Designing a minibinder against the ABC transporter domain of FbpC 1

The target is the ABC transporter domain of Fe(3+) ions import ATP-binding protein FbpC 1, from Rhodococcus jostii.

Target sequence: LEVDGVDKSFGGATILRGVAFAVESGSTTAIVGPSGCGKTTLLRLIAGFEKPDAGTIALAGRVVAGGGWAPAHRRSVGYVAQDGALFPHATVGANVGFGLPRRARTPARIAELLEMVSLDPSYAARRPDQLSGGQQQRVALARALAREPELMLLDEPFSALDAGLRANTRRIVADVLAKAAITTILVTHDQPEALSFADRVAVMRAGRLAQIGTPREIYSTPIDVPTAEFI

The starting design, a helical minibinder of 88 residues: MEEDKKKILKQFIKLAEKHFSDEEKDKRKEFISILKKLIKTDNDKESFKNLLELIKDIADSYDDDEVINFLSSVYIYIQQELRKIENQ

Predicted starting complex, target first:
Amino acid sequence: LEVDGVDKSFGGATILRGVAFAVESGSTTAIVGPSGCGKTTLLRLIAGFEKPDAGTIALAGRVVAGGGWAPAHRRSVGYVAQDGALFPHATVGANVGFGLPRRARTPARIAELLEMVSLDPSYAARRPDQLSGGQQQRVALARALAREPELMLLDEPFSALDAGLRANTRRIVADVLAKAAITTILVTHDQPEALSFADRVAVMRAGRLAQIGTPREIYSTPIDVPTAEFI
Amino acid sequence: MEEDKKKILKQFIKLAEKHFSDEEKDKRKEFISILKKLIKTDNDKESFKNLLELIKDIADSYDDDEVINFLSSVYIYIQQELRKIENQ
């Protein structure tokens, strides 16, 4: 993923200001910053739900915005929302199968996807209301993995979880994505989460990327005062 | 209603006309009808919820990867818009 010089405004309010960064194949980047800094807008631009006002976005060398345009459904991007967004009246197996064409929705494939996210295949028969919030998030991840995306976008995936579930769910999700070697962007407002989850951390403030580096670099050598306060 | 939101919903209508077959004509018509209602009516939670349920029903009927990808994209977008309304 390459993002170069991306601007975005809504009704005269500037949200993103010359955002530029790259994510290497198979690596995880966390974008951390306060609420309203532009993190979700950036994910929506990458997913194809918004058009940038300036700049370019390229996925695996293919320009998807700025000098070309690919609609969201043709970008090969997975998206895991904050609340999991499961169909509440469908079983876990049916929710996972939503990511598959009907011909591929076999019990064996569903079981495989559930095992990838460390859930026993017997969970396929349960409903979302029979799961913890952390288990619901892992079902949402399995659904997104079923589409075999080139890029996974995690939008505040742990922020709605109880404190007791958050660390364990984060660890399981990180292990799943690392084993699959899926290129990943996590957005979060939680600094410890970003520093523990990702290979690289980008600090966003007021629509700009203030600093990008490894967790060690971000923790040890902040570039400016706002970044130091955030860490 | 925001102009960007109307543009996206109109794009979903065009894509639905392209991707849905005549064999599912009733579901295509219902899907497009709900999208048109969302364009005309601000903050219609019931129409958002009806669309999410219909997406699941349509996805169960199709064996085409492009249709599944389209429905997944619409689902993500509509769920985000519904969450904005519920959190206001």

The site on the target offers aromatic surfaces at Phe49, Tyr79, Phe87 and Phe98. Among them lie His73, the acidic Glu50 and Asp83, and several arginines. The binder lays helix 4 across this site, supported by helices 1 and 3. Every structure and outcome here is computed rather than measured, resting on a prediction of the interface.

Problem: Will the target be bound less tightly after K18Q, F70E and Q79R?

Solution: Yes, far less tightly, the prediction says. In the starting binder, Lys18 sits near the target's like-charged Arg74, while Phe70 and Gln79 rest against target His73 and Ala85. New charges at those two packing positions may be costly, but the candidate has no reliable placement to confirm it.

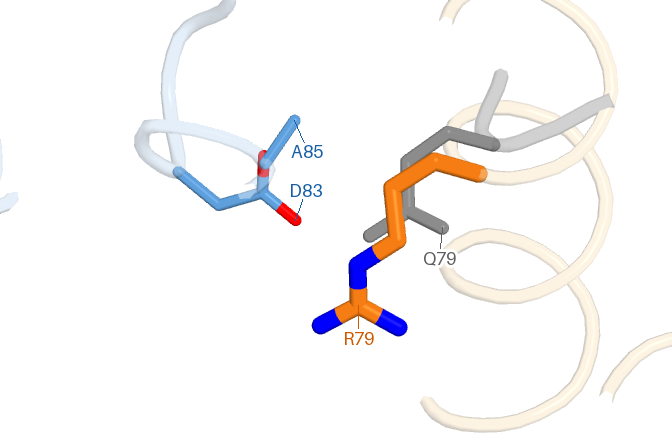
Q79R beside target Asp83 and Ala85, with the old side chain gray, the new one orange and target residues blue. In every panel, a dashed line is a polar contact in that particular model; a bond that most other predictions lack is treated as absent in the text.

Problem: After D65W, F70T and E81Q, does the binder hold the target more or less avidly?

Solution: Far less avidly, as modelled. Helix 4 gives up the charges that pair Asp65 with target Arg103 and Glu81 with target Arg44, along with the ring against target His73. The resulting complex is too uncertain to show which loss matters.

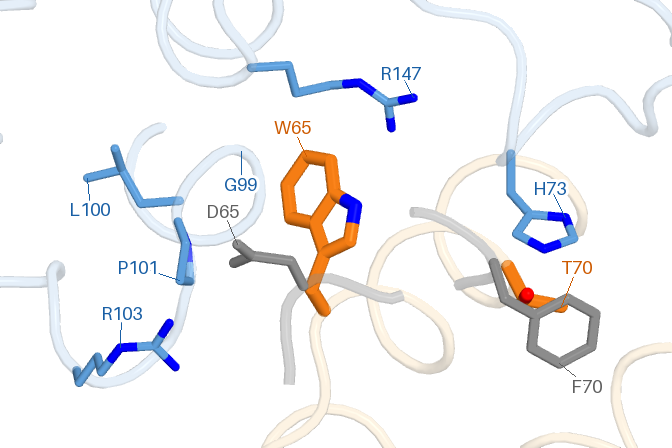
D65W and F70T with target His73, Pro101 and Arg103.

Problem: Is the candidate with L15K, S61Q and L71H a weaker or stronger partner?

Solution: Much weaker, by prediction, with no dependable binding arrangement. Binder Leu15 originally leans on target His73, Leu71 only grazes target Phe98, and Ser61 has no lasting contact. Making two leucines polar might disturb the binder's own helix packing.

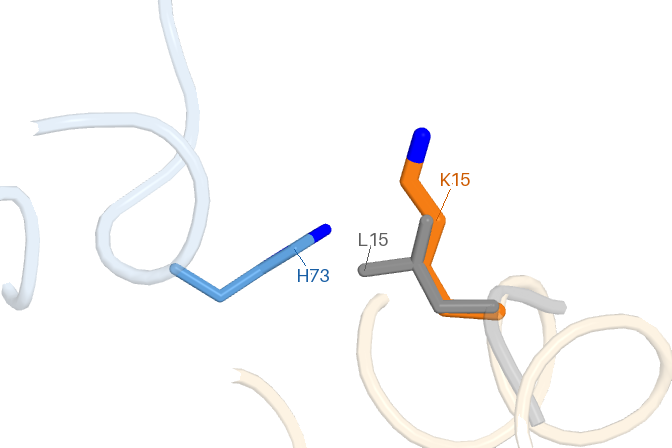
L15K next to target His73.

Problem: Compared with the best design so far, do D60V, S73P and E81P improve binding?

Solution: No, predicted binding declines sharply. The mutations remove the acids that pair with target Arg105 and Arg44, and the serine that hydrogen-bonds to the backbone of target His73. The new contacts are uncertain, but proline cannot donate a backbone hydrogen bond, so two of them plausibly distort helix 4.

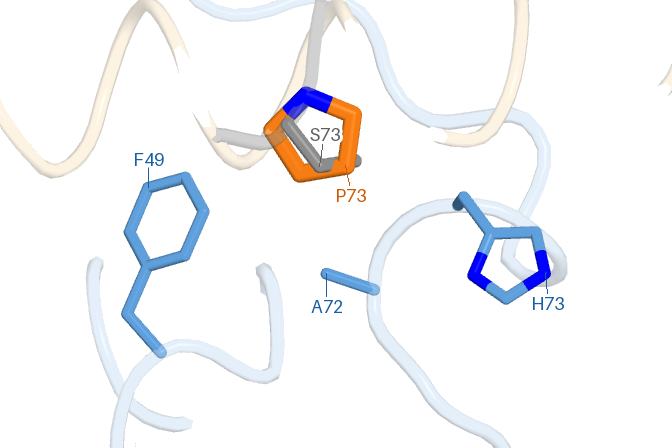
S73P with target Phe49, Ala72 and His73.

Problem: Judge the candidate with K18H, E53R and S72I: does binding drop?

Solution: Yes, computed binding drops. Binder Lys18 starts near target Arg74, Glu53 skims target His89, and Ser72 skims target Phe98 and Arg147. These light contacts do not explain the decline, and the candidate cannot be placed with confidence.

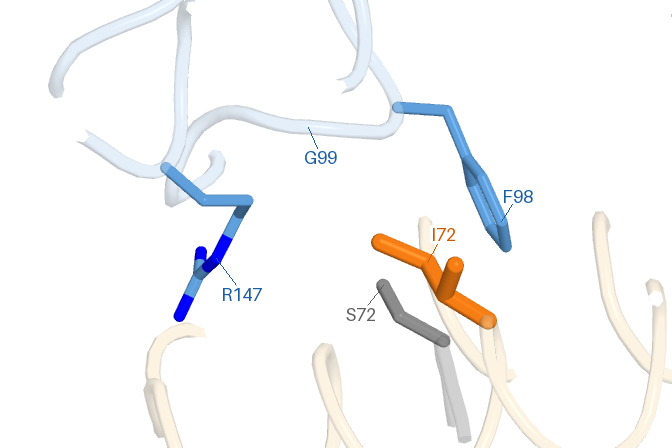
S72I among target Phe98, Gly99 and Arg147.

Problem: Will the target be bound less tightly after D60F alone?

Solution: Yes, less tightly in the prediction. Asp60, on binder helix 3, makes a salt bridge with target Arg105 that phenylalanine cannot make. In this design the ring apparently fails to repay that loss, though where it settles is unclear.

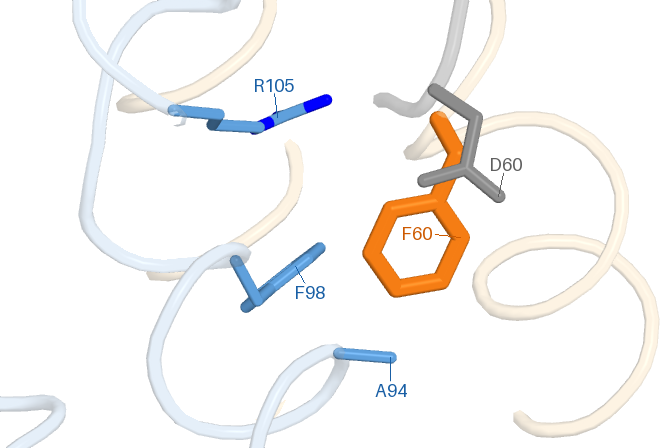
D60F near target Ala94, Phe98 and Arg105.

Problem: After Q79H, does the binder engage the target more or less avidly?

Solution: More avidly, the modelling suggests. On binder helix 4, Gln79 lies against target Ala85. His79 keeps that contact and also meets target Asp83, through both packing and a hydrogen bond. A ring that can donate to a carboxylate probably explains the gain, and this becomes the best design so far.

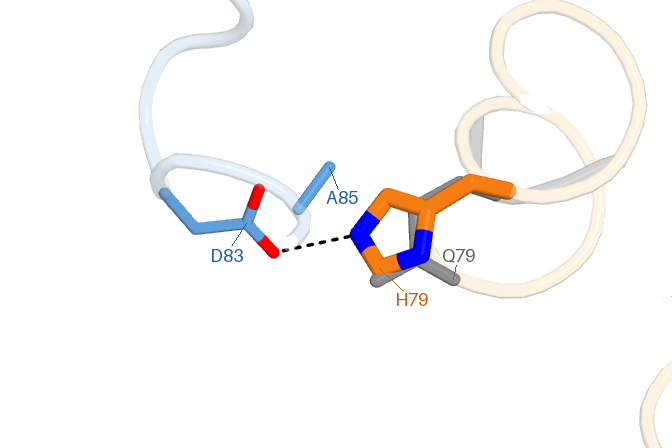
Q79H with target Asp83 and Ala85.

Problem: With His79 in place, do L71M, Y77H and E81D make a weaker or stronger partner?

Solution: A far weaker one, as predicted. Binder Met71, like the leucine, hardly reaches target Phe98. His77 stays on target Phe49 but trades packing against target Arg44 for a hydrogen bond, and the shorter Asp81 loses the salt bridge to that arginine. Elsewhere, binder Tyr75 leaves target Phe98 and binder Gln80 loses its bond to target Tyr79, suggesting that helix 4 sits less well despite some new backbone bonds.

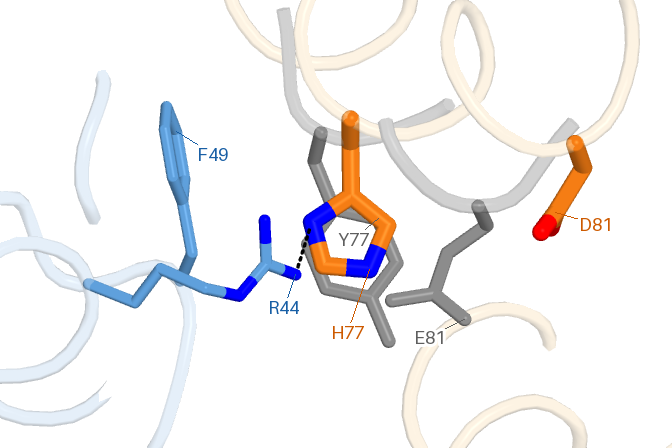
Y77H and E81D beside target Arg44 and Phe49.

Problem: Against the best design so far, do I8V, N69A and E81D improve binding?

Solution: No, expected binding is on a par, and the mutations are not kept. Binder Val8 draws back from target Phe49, Ala69 gives up a hydrogen bond to target Arg147, and Asp81 again loses target Arg44. New contacts may compensate: binder Asp65 pairs with target Arg147, and binder Ile68 settles on target Gly99 and Leu100. The Glu81 salt bridge thus looks dispensable here.

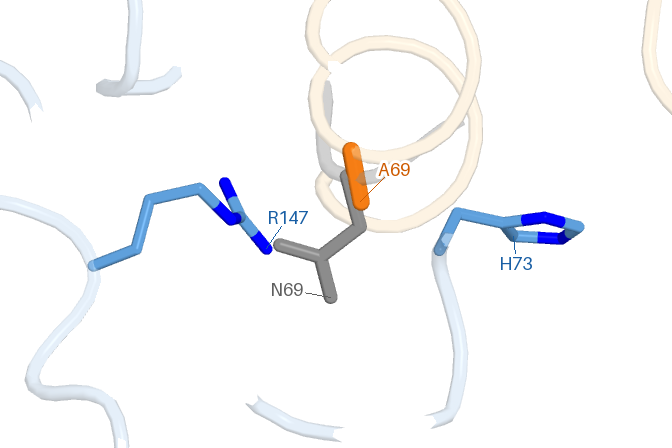
N69A with target His73 and Arg147.

Problem: Consider D60A, F70T and R83N together: does binding drop?

Solution: Yes, it is predicted to drop. Binder Ala60 holds target Arg105 through a backbone hydrogen bond instead of a salt bridge, and Thr70 offers target His73 a smaller surface than phenylalanine does. Binder Asn83 turns a faint contact with target Asp83 into a hydrogen bond, seemingly too little to compensate.

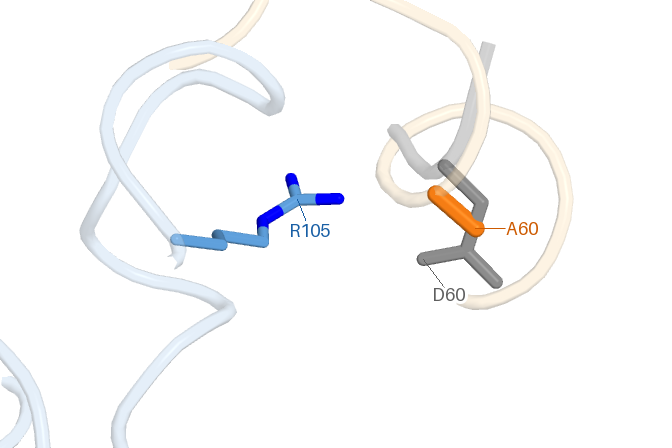
D60A beside target Arg105.

Problem: Will the target be bound less tightly after I68L?

Solution: No, about equally tightly, as computed. Binder Ile68 brushes several target residues, including Phe98, Leu100 and Pro101, whereas leucine rests on target Gly99. Meanwhile, backbone hydrogen bonds with target Arg103 and Arg105 disappear, as does the packing of binder Tyr75 on target Phe98. The changes seem to cancel, and Ile68 stays.

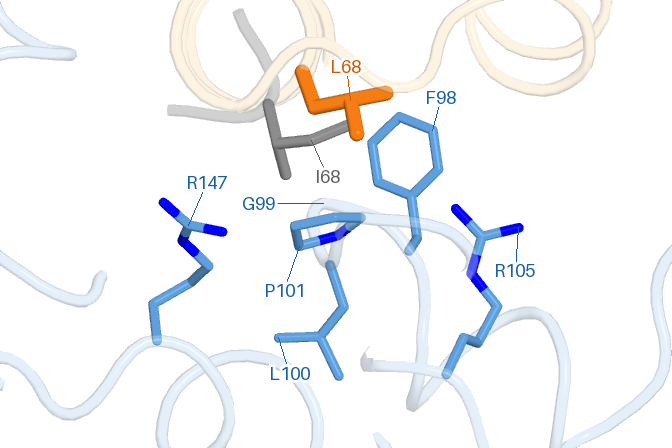
I68L among target Phe98, Gly99, Leu100 and Pro101.

Problem: After M1F, K56G and K84R, is the target bound more or less avidly?

Solution: Less avidly, the prediction indicates. Binder position 1 still touches target Phe10, and position 84 moves clear of the like-charged target Arg44. Gly56, however, nearly loses the contact that lysine makes with target Phe87. That loss, with glycine's tendency to loosen helices, is a plausible cause, though it is not tested alone.

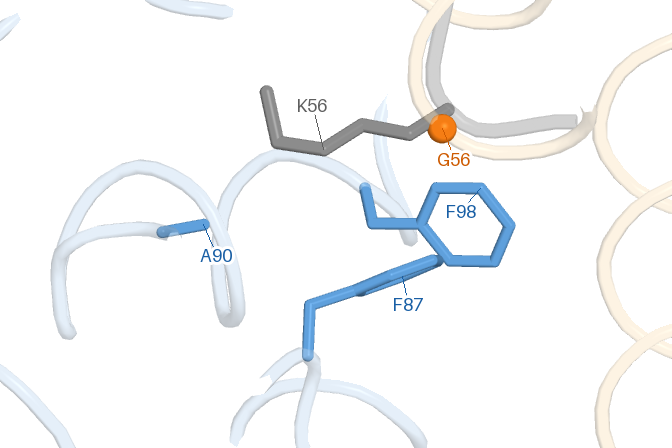
K56G with target Phe87, Ala90 and Phe98.

Problem: Is the candidate with I8M, L15D and E66D a weaker or stronger partner?

Solution: Stronger, it appears from the modelling, and all three mutations are carried forward. On binder helix 1, Met8 and Asp15 keep their predecessors' contacts with target Phe49 and His73, while Asp66 on helix 4 loses a salt bridge to target Arg74. Flexible methionine may fit the aromatic ring better, but the contacts do not account for the gain.

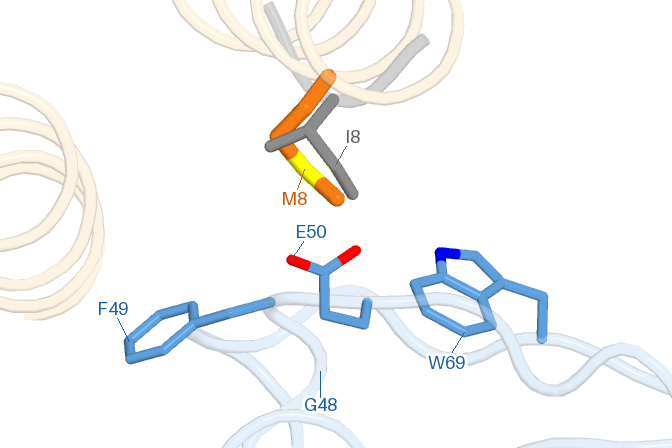
I8M near target Gly48, Phe49 and Glu50.

Problem: Relative to this new best design, do F70A, S72T and Y75L improve binding?

Solution: No, predicted binding falls steeply, and no trustworthy complex emerges. Binder Tyr75 normally lies against target Ala85, Phe87 and Phe98 and hydrogen-bonds to the Ala85 backbone. Leucine has neither its ring nor its hydroxyl. Yet binder Phe70, on target His73, and Ser72, on target Arg147, change too, so the blame may be shared.

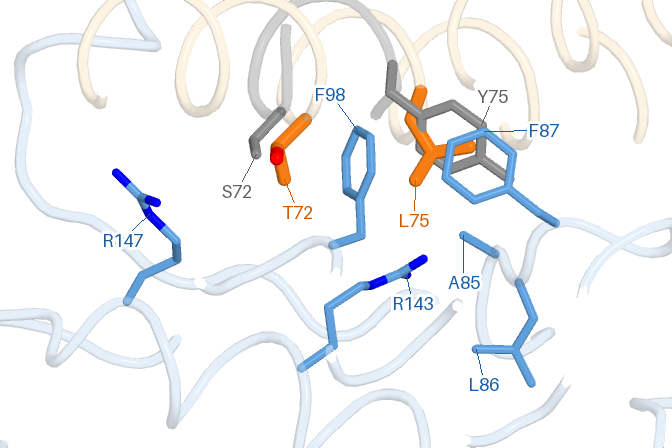
Y75L and S72T with target Ala85, Phe87, Phe98 and Arg147.

Problem: Judge the candidate with N69A, S72D and Q80L: does binding drop?

Solution: No, computed binding climbs, and all three join the best design so far. Binder Leu80 gives up glutamine's hydrogen bonds to target Arg44 and Tyr79 and instead nestles against both residues and Phe49. Binder Asp72 keeps target Arg147, whose charge it complements, and adds target Phe98, while Ala69 loses its bond to that arginine. Broader packing may outweigh the lost polar contacts, though no single mutation can take the credit.

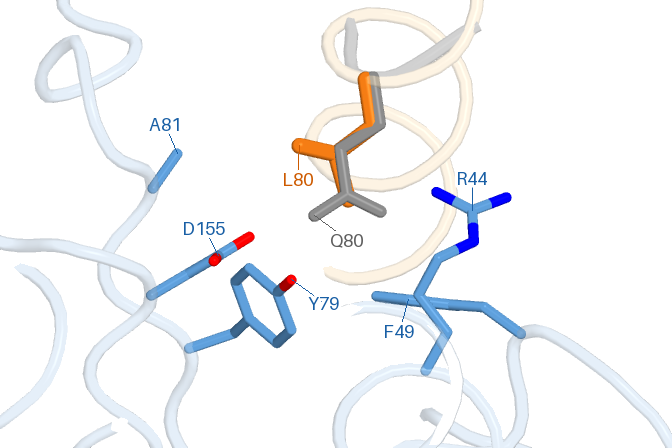
Q80L among target Arg44, Phe49 and Tyr79.

Problem: Will the target be bound less tightly after A69E, F70L and E81D?

Solution: Yes, far less tightly, by prediction. Binder Glu69 gains a salt bridge with target Arg147, Leu70 still meets target His73, and Asp81 loses target Arg44. Since E81D is tolerated in an earlier candidate, these contacts explain the fall poorly. The missing Phe70 ring, or another acid near binder Asp72, may contribute.

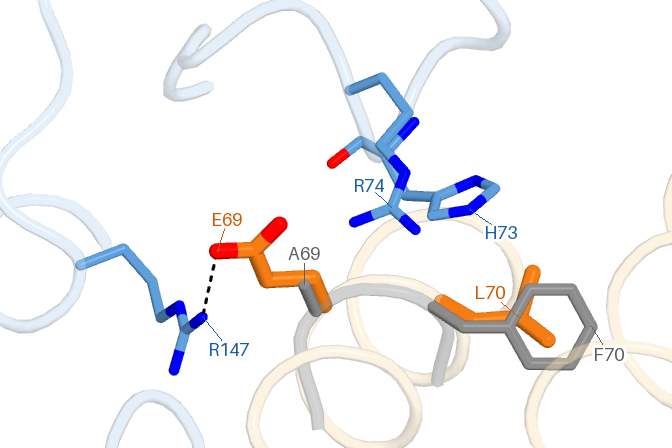
A69E and F70L with target His73, Arg74 and Arg147.

Problem: After D4S, H19E and D60F, does the binder hold on more or less avidly?

Solution: Apparently neither; modelled binding looks unchanged, so the candidate is set aside. Binder Ser4 loses a salt bridge to target Lys8, while Glu19 keeps the bond to target His73 and adds a bridge to Arg74. Binder Phe60 exchanges the bridge to target Arg105 for a backbone bond and packing on target Ala90, Ala94 and Phe98. D60F alone is costly in the starting design, so its effect probably depends on its surroundings.

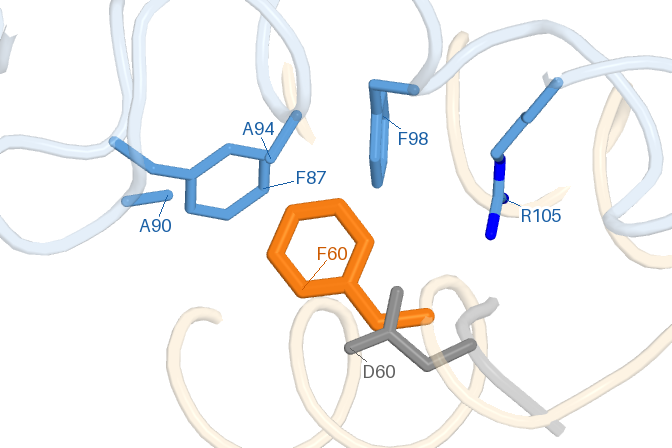
D60F with target Ala90, Ala94, Phe98 and Arg105.

Problem: Is the candidate with D63R, D72S and H79D a weaker or stronger partner?

Solution: Much weaker, the prediction suggests. Asp63, in a binder loop, bonds to the backbone of target Arg102 and Arg103 and pairs with the latter's charge, whereas Arg63 merely grazes Arg102. Binder Ser72 loses the close fit to target Phe98 and Arg147, and Asp79 faces target Asp83 with a like charge instead of a hydrogen bond. Mismatched charges at two places probably contribute.

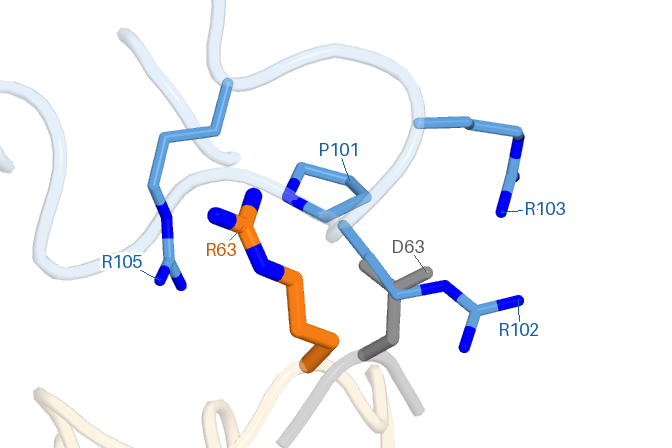
D63R near target Pro101, Arg102, Arg103 and Arg105.

The best design overall carries I8M, L15D, E66D, N69A, S72D, Q79H and Q80L. It is predicted to bind far better than the starting design, and its interface is modelled with confidence.

Final sequence: MEEDKKKMLKQFIKDAEKHFSDEEKDKRKEFISILKKLIKTDNDKESFKNLLELIKDIADSYDDDDVIAFLDSVYIYIHLELRKIENQ

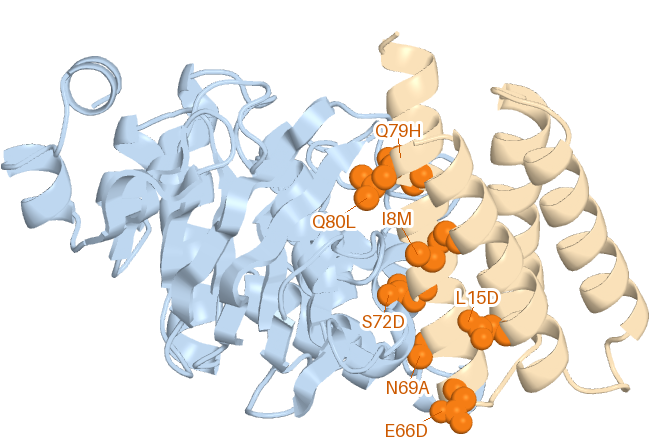
The whole final complex, with the target pale blue, the binder pale orange and the side chains that differ from the start as orange spheres.

What, then, does this target want? The predictions favor a binder whose helix 4 covers both aromatic patches. Binder Tyr75 meets target Phe87 and Phe98, supported by Ile55, Lys56 and Ala59 from helix 3. Binder Ile76, Tyr77 and Leu80, with Met8 from helix 1, supply hydrophobic surface around target Phe49 and Tyr79. Histidine at binder position 79, hydrogen-bonded to target Asp83, is the one gain traced to a single mutation.

They also favor acids facing the target's arginines: binder Asp60 at Arg105, Asp63 at Arg103, Asp72 at Arg147 and Glu81 at Arg44, although positions 60 and 81 tolerate change in some combinations. Binder Phe70 seems worth keeping against target His73, since every candidate replacing it fares worse, albeit always alongside other mutations. With that same caution, the predictions argue against proline or glycine in the contact helices, a smaller side chain at binder position 75, a positive charge at 63 and a negative one at 79.